A glutamate on an exposed loop marks one end of this binding site, offering a negative charge and hydrogen-bond acceptors to any side chain within reach. It belongs to our target, a translation initiation factor 3 N-terminal domain-containing protein from Trichoplax.

Here is the target: MTVLLIDENGVNLGQKEKSHALSIAESKGFKLVEVSPQAKPFPVCRLISGKQLYLDKNKRKERSKIEIMEKEYRIKHNISQHDLRYRINQIDKYLDRNYRIKLVILYKFNYEKAAALIHSMHEALLESNPTRKIHMSKPEAKGENVIYCYFKLLQD

And here is the starting minibinder, 65 residues long: SIRKEIRERKRALLKIGVSLFTDRFYARKLYKATGDEDVKKAIDAYTADLKIVRAKIAAAEKLLQ

Predicted structure:
């Protein structure tokens, strides 16, 4: 599998086999992160330290505070499949209208099941219209009983 | 108070746990795509850290009962 590799300084190293890109990352003590998985003609990967990955996430968060229309959905981790499908259909509709979706999962004990629900919803939204690219922010815990993230259409 | 301190510790652990779970999710996708043993090592490290975090959260919950 071929990727476009960007090094830790932002330099384009060109096309690499993914195994070769991972070897380069290991030799430099960095992680290989897929930053544009849907880029054409190949996915784009970057060499990133764990610290830099965290900083880059925070920078995107700051930039996305520019005024946007947003819809919030509060969902319990044990939601029925019927109700979940209904919520996914609503979210799907608002994403196409270029809203940012704030997804809030309420849980009692198992944060991992709640986080897994977020990922399954992201996958379902991608499958409903494969021509769309949907950014999902990194899920974050709030308090003791909430995990949240954001969905937004990526512009080409 | 002691109880407030335990709750703050639990909240910090939950943040760490969610972050580790997410990082492992993406590492698993990368491993499925590449078969890279170094990515597998990262998955195993995340799993070990998650086990520790789960144990610490459970201990905090027991103290708050």
């Amino acid at each position: 599998m071929t990727v476009l590799l960007i090094d830790e300084n932002g330099v384009n190293l060109g096309q690499k086999e993914k195994s070769h890109a991972l070897s380069i990352a290991e030799s430099k003590g960095f992680k290989l992160v897929e930053v544009s998985p849907q880029a054409k003609p190949f996915p784009v990967c970057r060499l990133i330290s764990g610290k830099q990955l965290y900083l880059d996430k925070n920078k995107r968060k700051e930039r996305s505070k520019i005024e946007i229309m947003e819809k919030e959905y509060r969902i319990k981790h044990n939601i029925s499949q019927h109700d979940l499908r209904y919520r996914i259909n609503q979210i799907d509709k608002y994403l196409d209208r270029n809203y940012r979706i704030k997804l809030v999962i309420l849980y009692k004990f198992n944060y991992e099941k709640a986080a897994a629900l977020i990922h399954s919803m992201h996958e379902a939204l991608l499958e409903s219209n494969p021509t769309r690219k949907i950014h999902m922010s990194k899920p974050e815990a709030k308090g003791e009983n909430v995990i949240y993230c954001y969905f937004k259409l990526l512009q080409d | 108070s002691i109880r407030k301190e335990i709750r703050e510790r639990k909240r910090a652990l939950l943040k760490i746990g969610v972050s580790l779970f997410t990082d492992r999710f993406y590492a698993r996708k990368l491993y499925k795509a590449t078969g890279d043993e170094d990515v597998k090592k990262a998955i195993d490290a995340y799993t070990a850290d998650l086990k520790i975090v789960r144990a610490k959260i459970a201990a905090a919950e027991k103290l708050l009962q």

Every structure is a prediction, and every change in binding comes from a computational model's judgment of those interfaces, with nothing measured.

That glutamate is E144. The binder's first helix runs from there, past the target's Y111 and K138, to its H119 and E123. The second helix reaches the target's E112.

We begin with E8->K/F25->Y in the first helix. The binder's E8 has no lasting target contact, while F25 rests against the target's H119. Predicted affinity rises, and this becomes the current lead. Y25 keeps the ring contact and adds a hydrogen bond to the target's E123. Since K8 stays off the interface, the new hydroxyl is the likelier cause, though the substitutions come together.

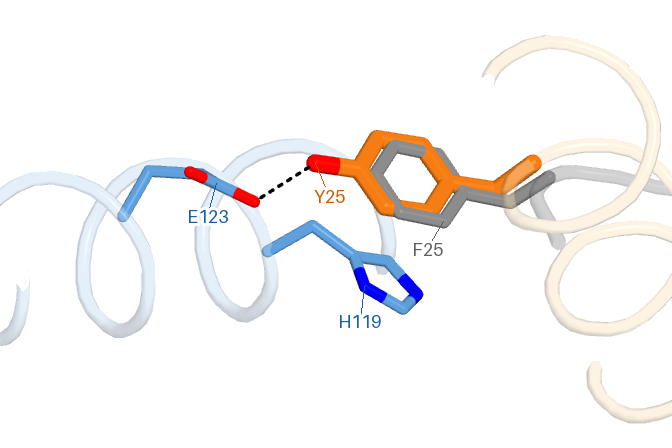
F25->Y beside the target's H119 and E123, with the old side chain gray, the new one orange and target residues blue. Here and below, any dashes link polar atoms that lie close in one sampled model; some don't hold up in repeat predictions, and the text doesn't count them.

Next comes R7->V/K10->Y, replacing residues that both form salt bridges with the target's E144. The design ranks about level, so the current lead stays. V7 only grazes the glutamate and Y10 leans on it, while the binder's R11 picks up a salt bridge there, perhaps compensating.

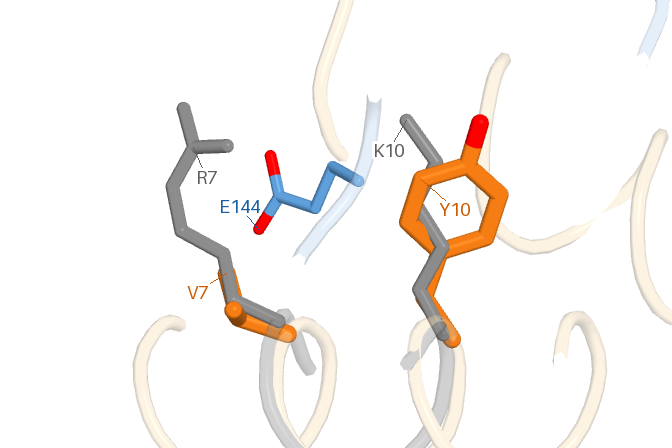
R7->V/K10->Y near the target's E144.

S19->Q lengthens a side chain that hydrogen-bonds to the target's K138. Predicted affinity holds steady, and we keep serine. Q19 touches the lysine without that bond, and the binder's V18 and T22 lose some contacts, so the position appears to have some latitude.

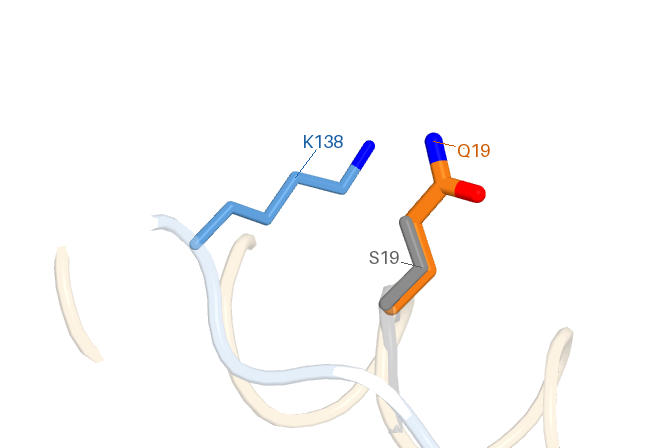
S19->Q with the target's K138.

In the second helix, L50->K replaces a leucine that just brushes the target's Y111 and E112. The predicted effect is strongly negative, and the model cannot place the binder reliably. So faint a contact hardly explains this; leucine may instead help hold the binder's helices together, a job ill suited to a charged residue.

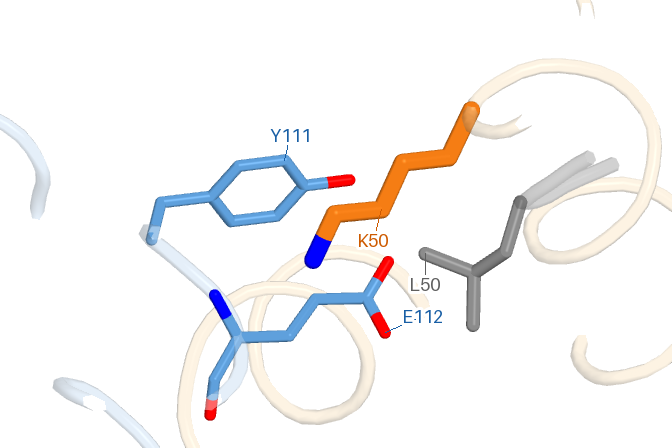
L50->K laid onto the earlier pose, near the target's Y111 and E112.

K10->H/R54->W changes residues salt-bridged to the target's E144 and E112, respectively. The variant ranks far lower, again with no dependable placement. Lost positive charge or tryptophan's bulk could be responsible, and this round cannot separate them.

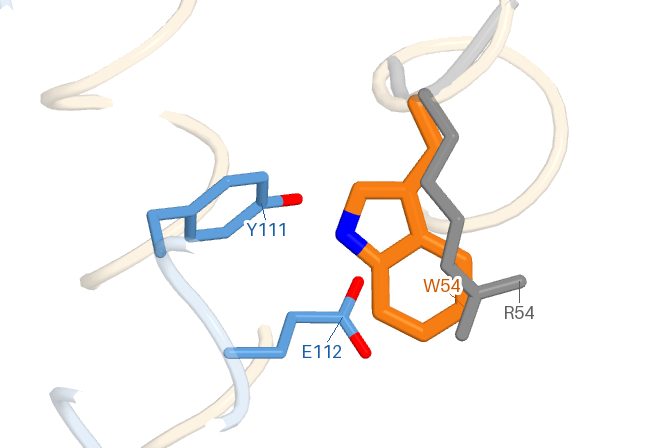
R54->W laid onto the earlier pose, beside the target's Y111 and E112.

Now consider L14->F, where the binder's leucine nestles against the target's Y111 and E144. Predicted affinity falls steeply, and the binding arrangement becomes uncertain. Both side chains are hydrophobic, so shape is the likely issue: a rigid ring may not fit where leucine does.

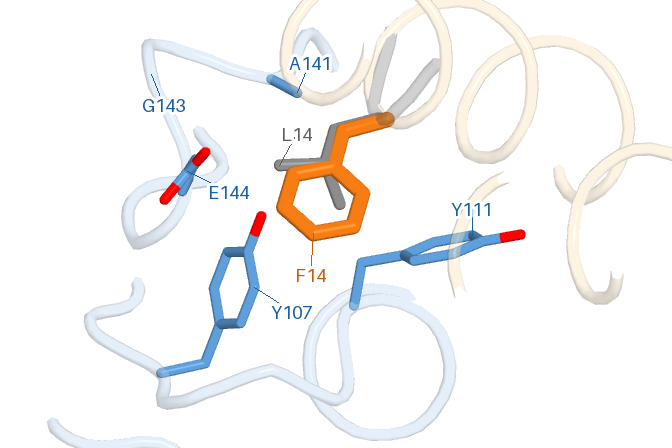
L14->F among the target's Y107, Y111, A141, G143 and E144.

R7->H acts alone on an arginine salt-bridged to the target's E144. The modelled interface improves, and histidine joins the current lead. H7 both hydrogen-bonds to the glutamate and lies against it, suggesting that a compact donor suits this spot better than a long, flexible cation.

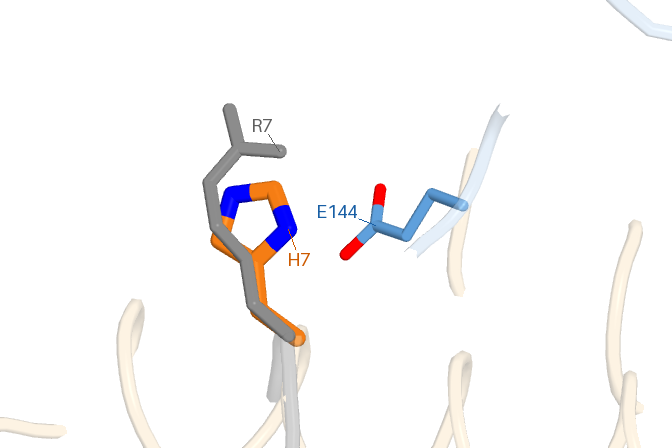
R7->H beside the target's E144.

H7->Q/D23->P changes that histidine and an aspartate salt-bridged to the target's K138. It scores far below the current lead. Q7 scarcely reaches E144, P23 makes no lasting contact, and the binder's S19 and T22 also let go of K138. Proline may distort the helix, but either substitution could contribute.

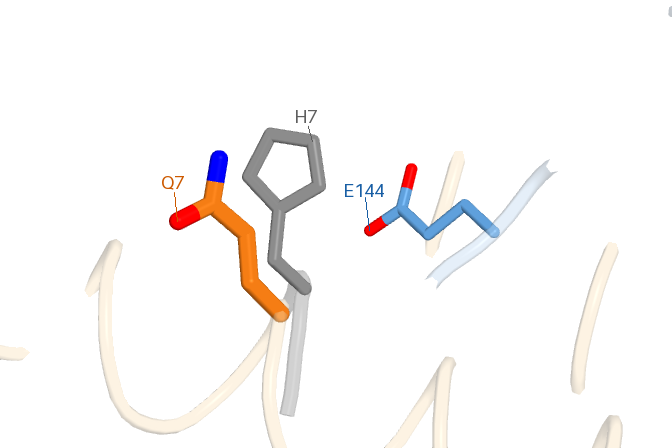
H7->Q near the target's E144.

With H7->L/R11->Q, we replace the histidine bonded to the target's E144 and an arginine lying along G143 and E144. The modelled interface deteriorates badly. L7 touches E144 but cannot hydrogen-bond, Q11 reaches only G143, and the binder's K10 loses its close contact with the glutamate. Removing a donor and a charge together probably leaves E144 poorly partnered.

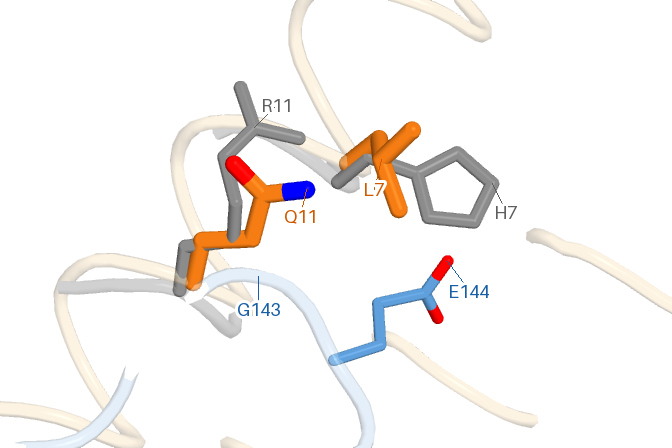
H7->L/R11->Q by the target's G143 and E144.

Back in the second helix, I57->W/E61->R replaces an isoleucine touching the target's Y111 and a glutamate skimming F109. Predicted affinity drops sharply. Yet W57 meets both aromatics, and R61 meets F109. The binder's V18 and T22 lose contacts, so the added bulk may unseat the first helix.

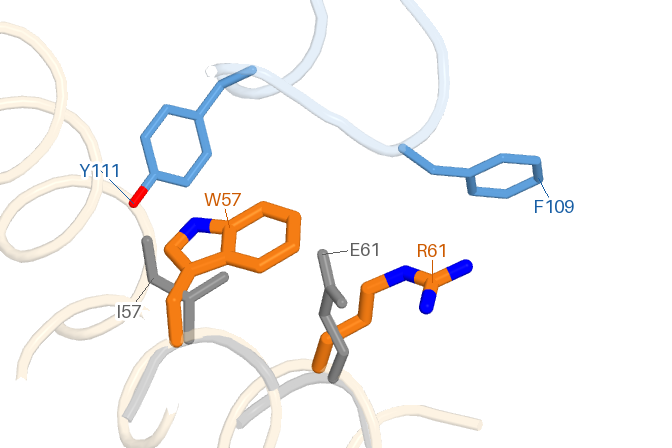
I57->W/E61->R with the target's F109 and Y111, the old binder laid onto the new pose.

R54->K keeps the charge but shortens the residue bridging to the target's E112. The predicted effect is neutral, and arginine stays. K54 has no persistent target contact, which suggests that this salt bridge itself is dispensable.

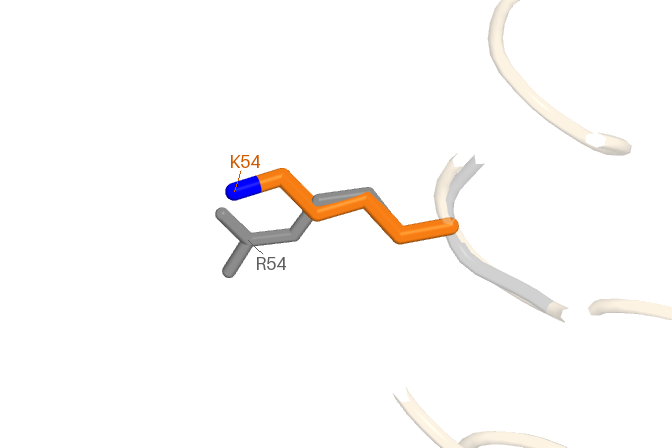
R54->K, with the old binder laid onto the new pose and no target residue near enough to draw.

R11->Y/I57->V alters the arginine against the target's G143 and E144 and the isoleucine against Y111. This design ranks much lower. Y11 lies along the target's A141, K142 and G143, leaving E144, while the shorter V57 loses Y111. Either loss could matter.

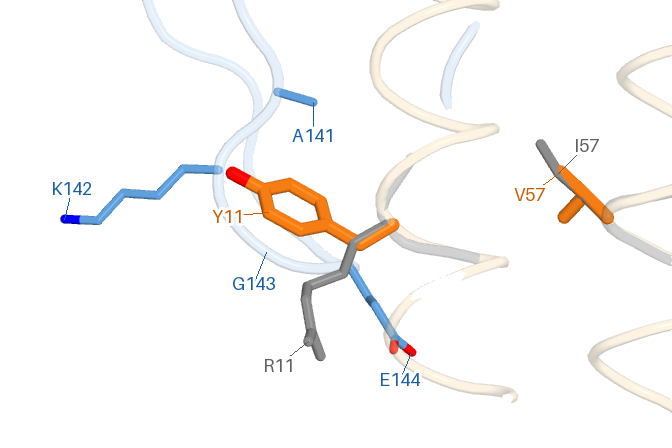
R11->Y/I57->V with the target's A141, K142, G143 and E144, the old binder laid onto the new pose.

Y25->H/K29->R changes a tyrosine that touches the target's H119 and hydrogen-bonds to E123, and a lysine salt-bridged to E123. The modelled interface is essentially unchanged, so the current lead stands. H25 and R29 reproduce those interactions, probably because they again supply a ring with a donor and a positive charge.

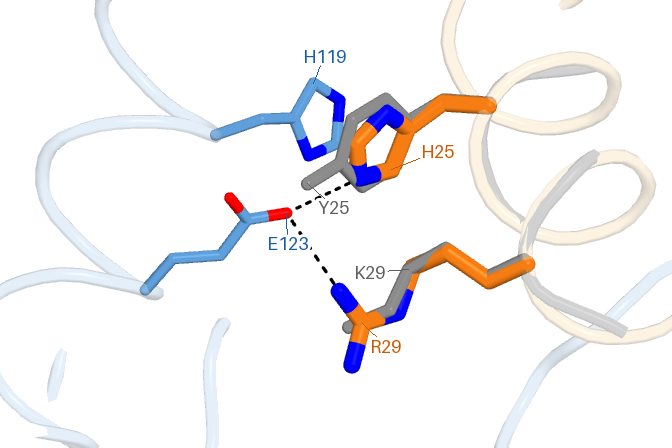
Y25->H/K29->R with the target's H119 and E123, the old binder laid onto the new pose.

In F21->L/R28->K, the phenylalanine covers the target's E112, A115 and A116, while the arginine has no regular partner. The variant scores above the current lead and replaces it. L21 trades A116 for Y111, and K28 remains unengaged. The binder's T22 now hydrogen-bonds to the target's H119, and Y25 to that residue's backbone, though a few other contacts go. The smaller leucine may let the helix settle, but it is not tested alone.

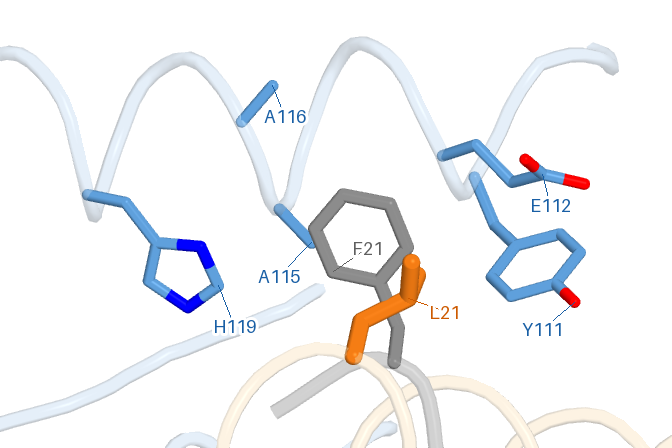
F21->L among the target's Y111, E112, A115, A116 and H119.

L21->Y/R54->M replaces that leucine, set against the target's Y111, E112 and A115, and the arginine bridging to E112. The predicted effect is heavily negative. Y21 leaves Y111 for A116 and H119, and M54 touches Y111. The binder shifts, losing the hydrogen bonds from T22 and Y25 to H119, and from Y25 to the target's H122. Renewed bulk at position 21 is a plausible cause, although the lost charge may contribute.

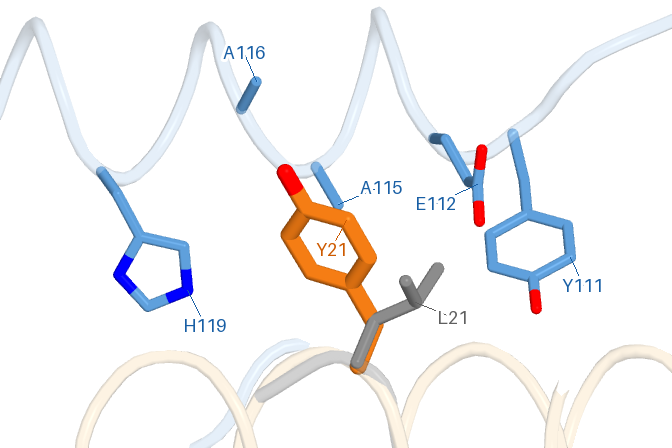
L21->Y among the target's Y111, E112, A115, A116 and H119, the old binder laid onto the new pose.

L14->F/Y26->D changes the leucine against the target's Y111 and E144 and a tyrosine resting on M136. Predicted affinity falls a long way. F14 keeps leucine's partners, but D26 loses M136, and the binder moves, giving up the same hydrogen bonds to H119 and H122. Phenylalanine's earlier result makes it a suspect, leaving the cost of aspartate unknown.

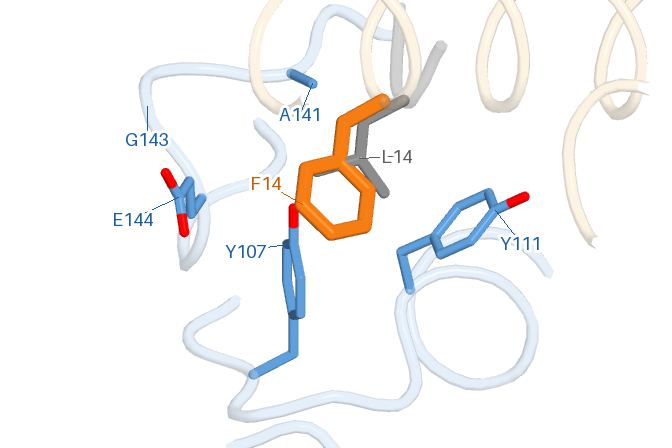
L14->F surrounded by the target's Y107, Y111, A141, G143 and E144.

The best design overall carries R7->H/E8->K/F21->L/F25->Y/R28->K. It ranks far higher than the start, with a confidently predicted interface.

Its sequence is: SIRKEIHKRKRALLKIGVSLLTDRYYAKKLYKATGDEDVKKAIDAYTADLKIVRAKIAAAEKLLQ

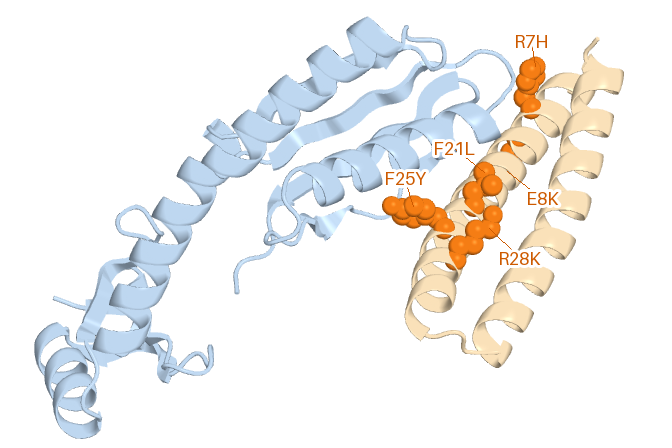
The final complex, target pale blue and binder pale orange, with side chains that differ from the start as orange spheres.

So what does this target want? Around its E144, the predictions favor donors and positive charge: histidine at binder position 7, supported by K10 and R11. Around its Y111, they favor medium-sized aliphatic side chains, the binder's L14, V18, L21 and I57. Toward its H119 and E123, they favor a hydrogen-bonding ring at 25, tyrosine or histidine, and a cation at 29. The best design also keeps T22 bonded to the target's H119, D23 paired with K138 and Y26 against M136, though their separate contributions are unresolved. Position 19 accepts glutamine, and 54 accepts lysine.

The predictions argue most directly against phenylalanine at 14 and lysine at 50. From paired substitutions, they also suggest avoiding large rings at 21, 54 and 57, proline at 23, and the loss of arginine at 11.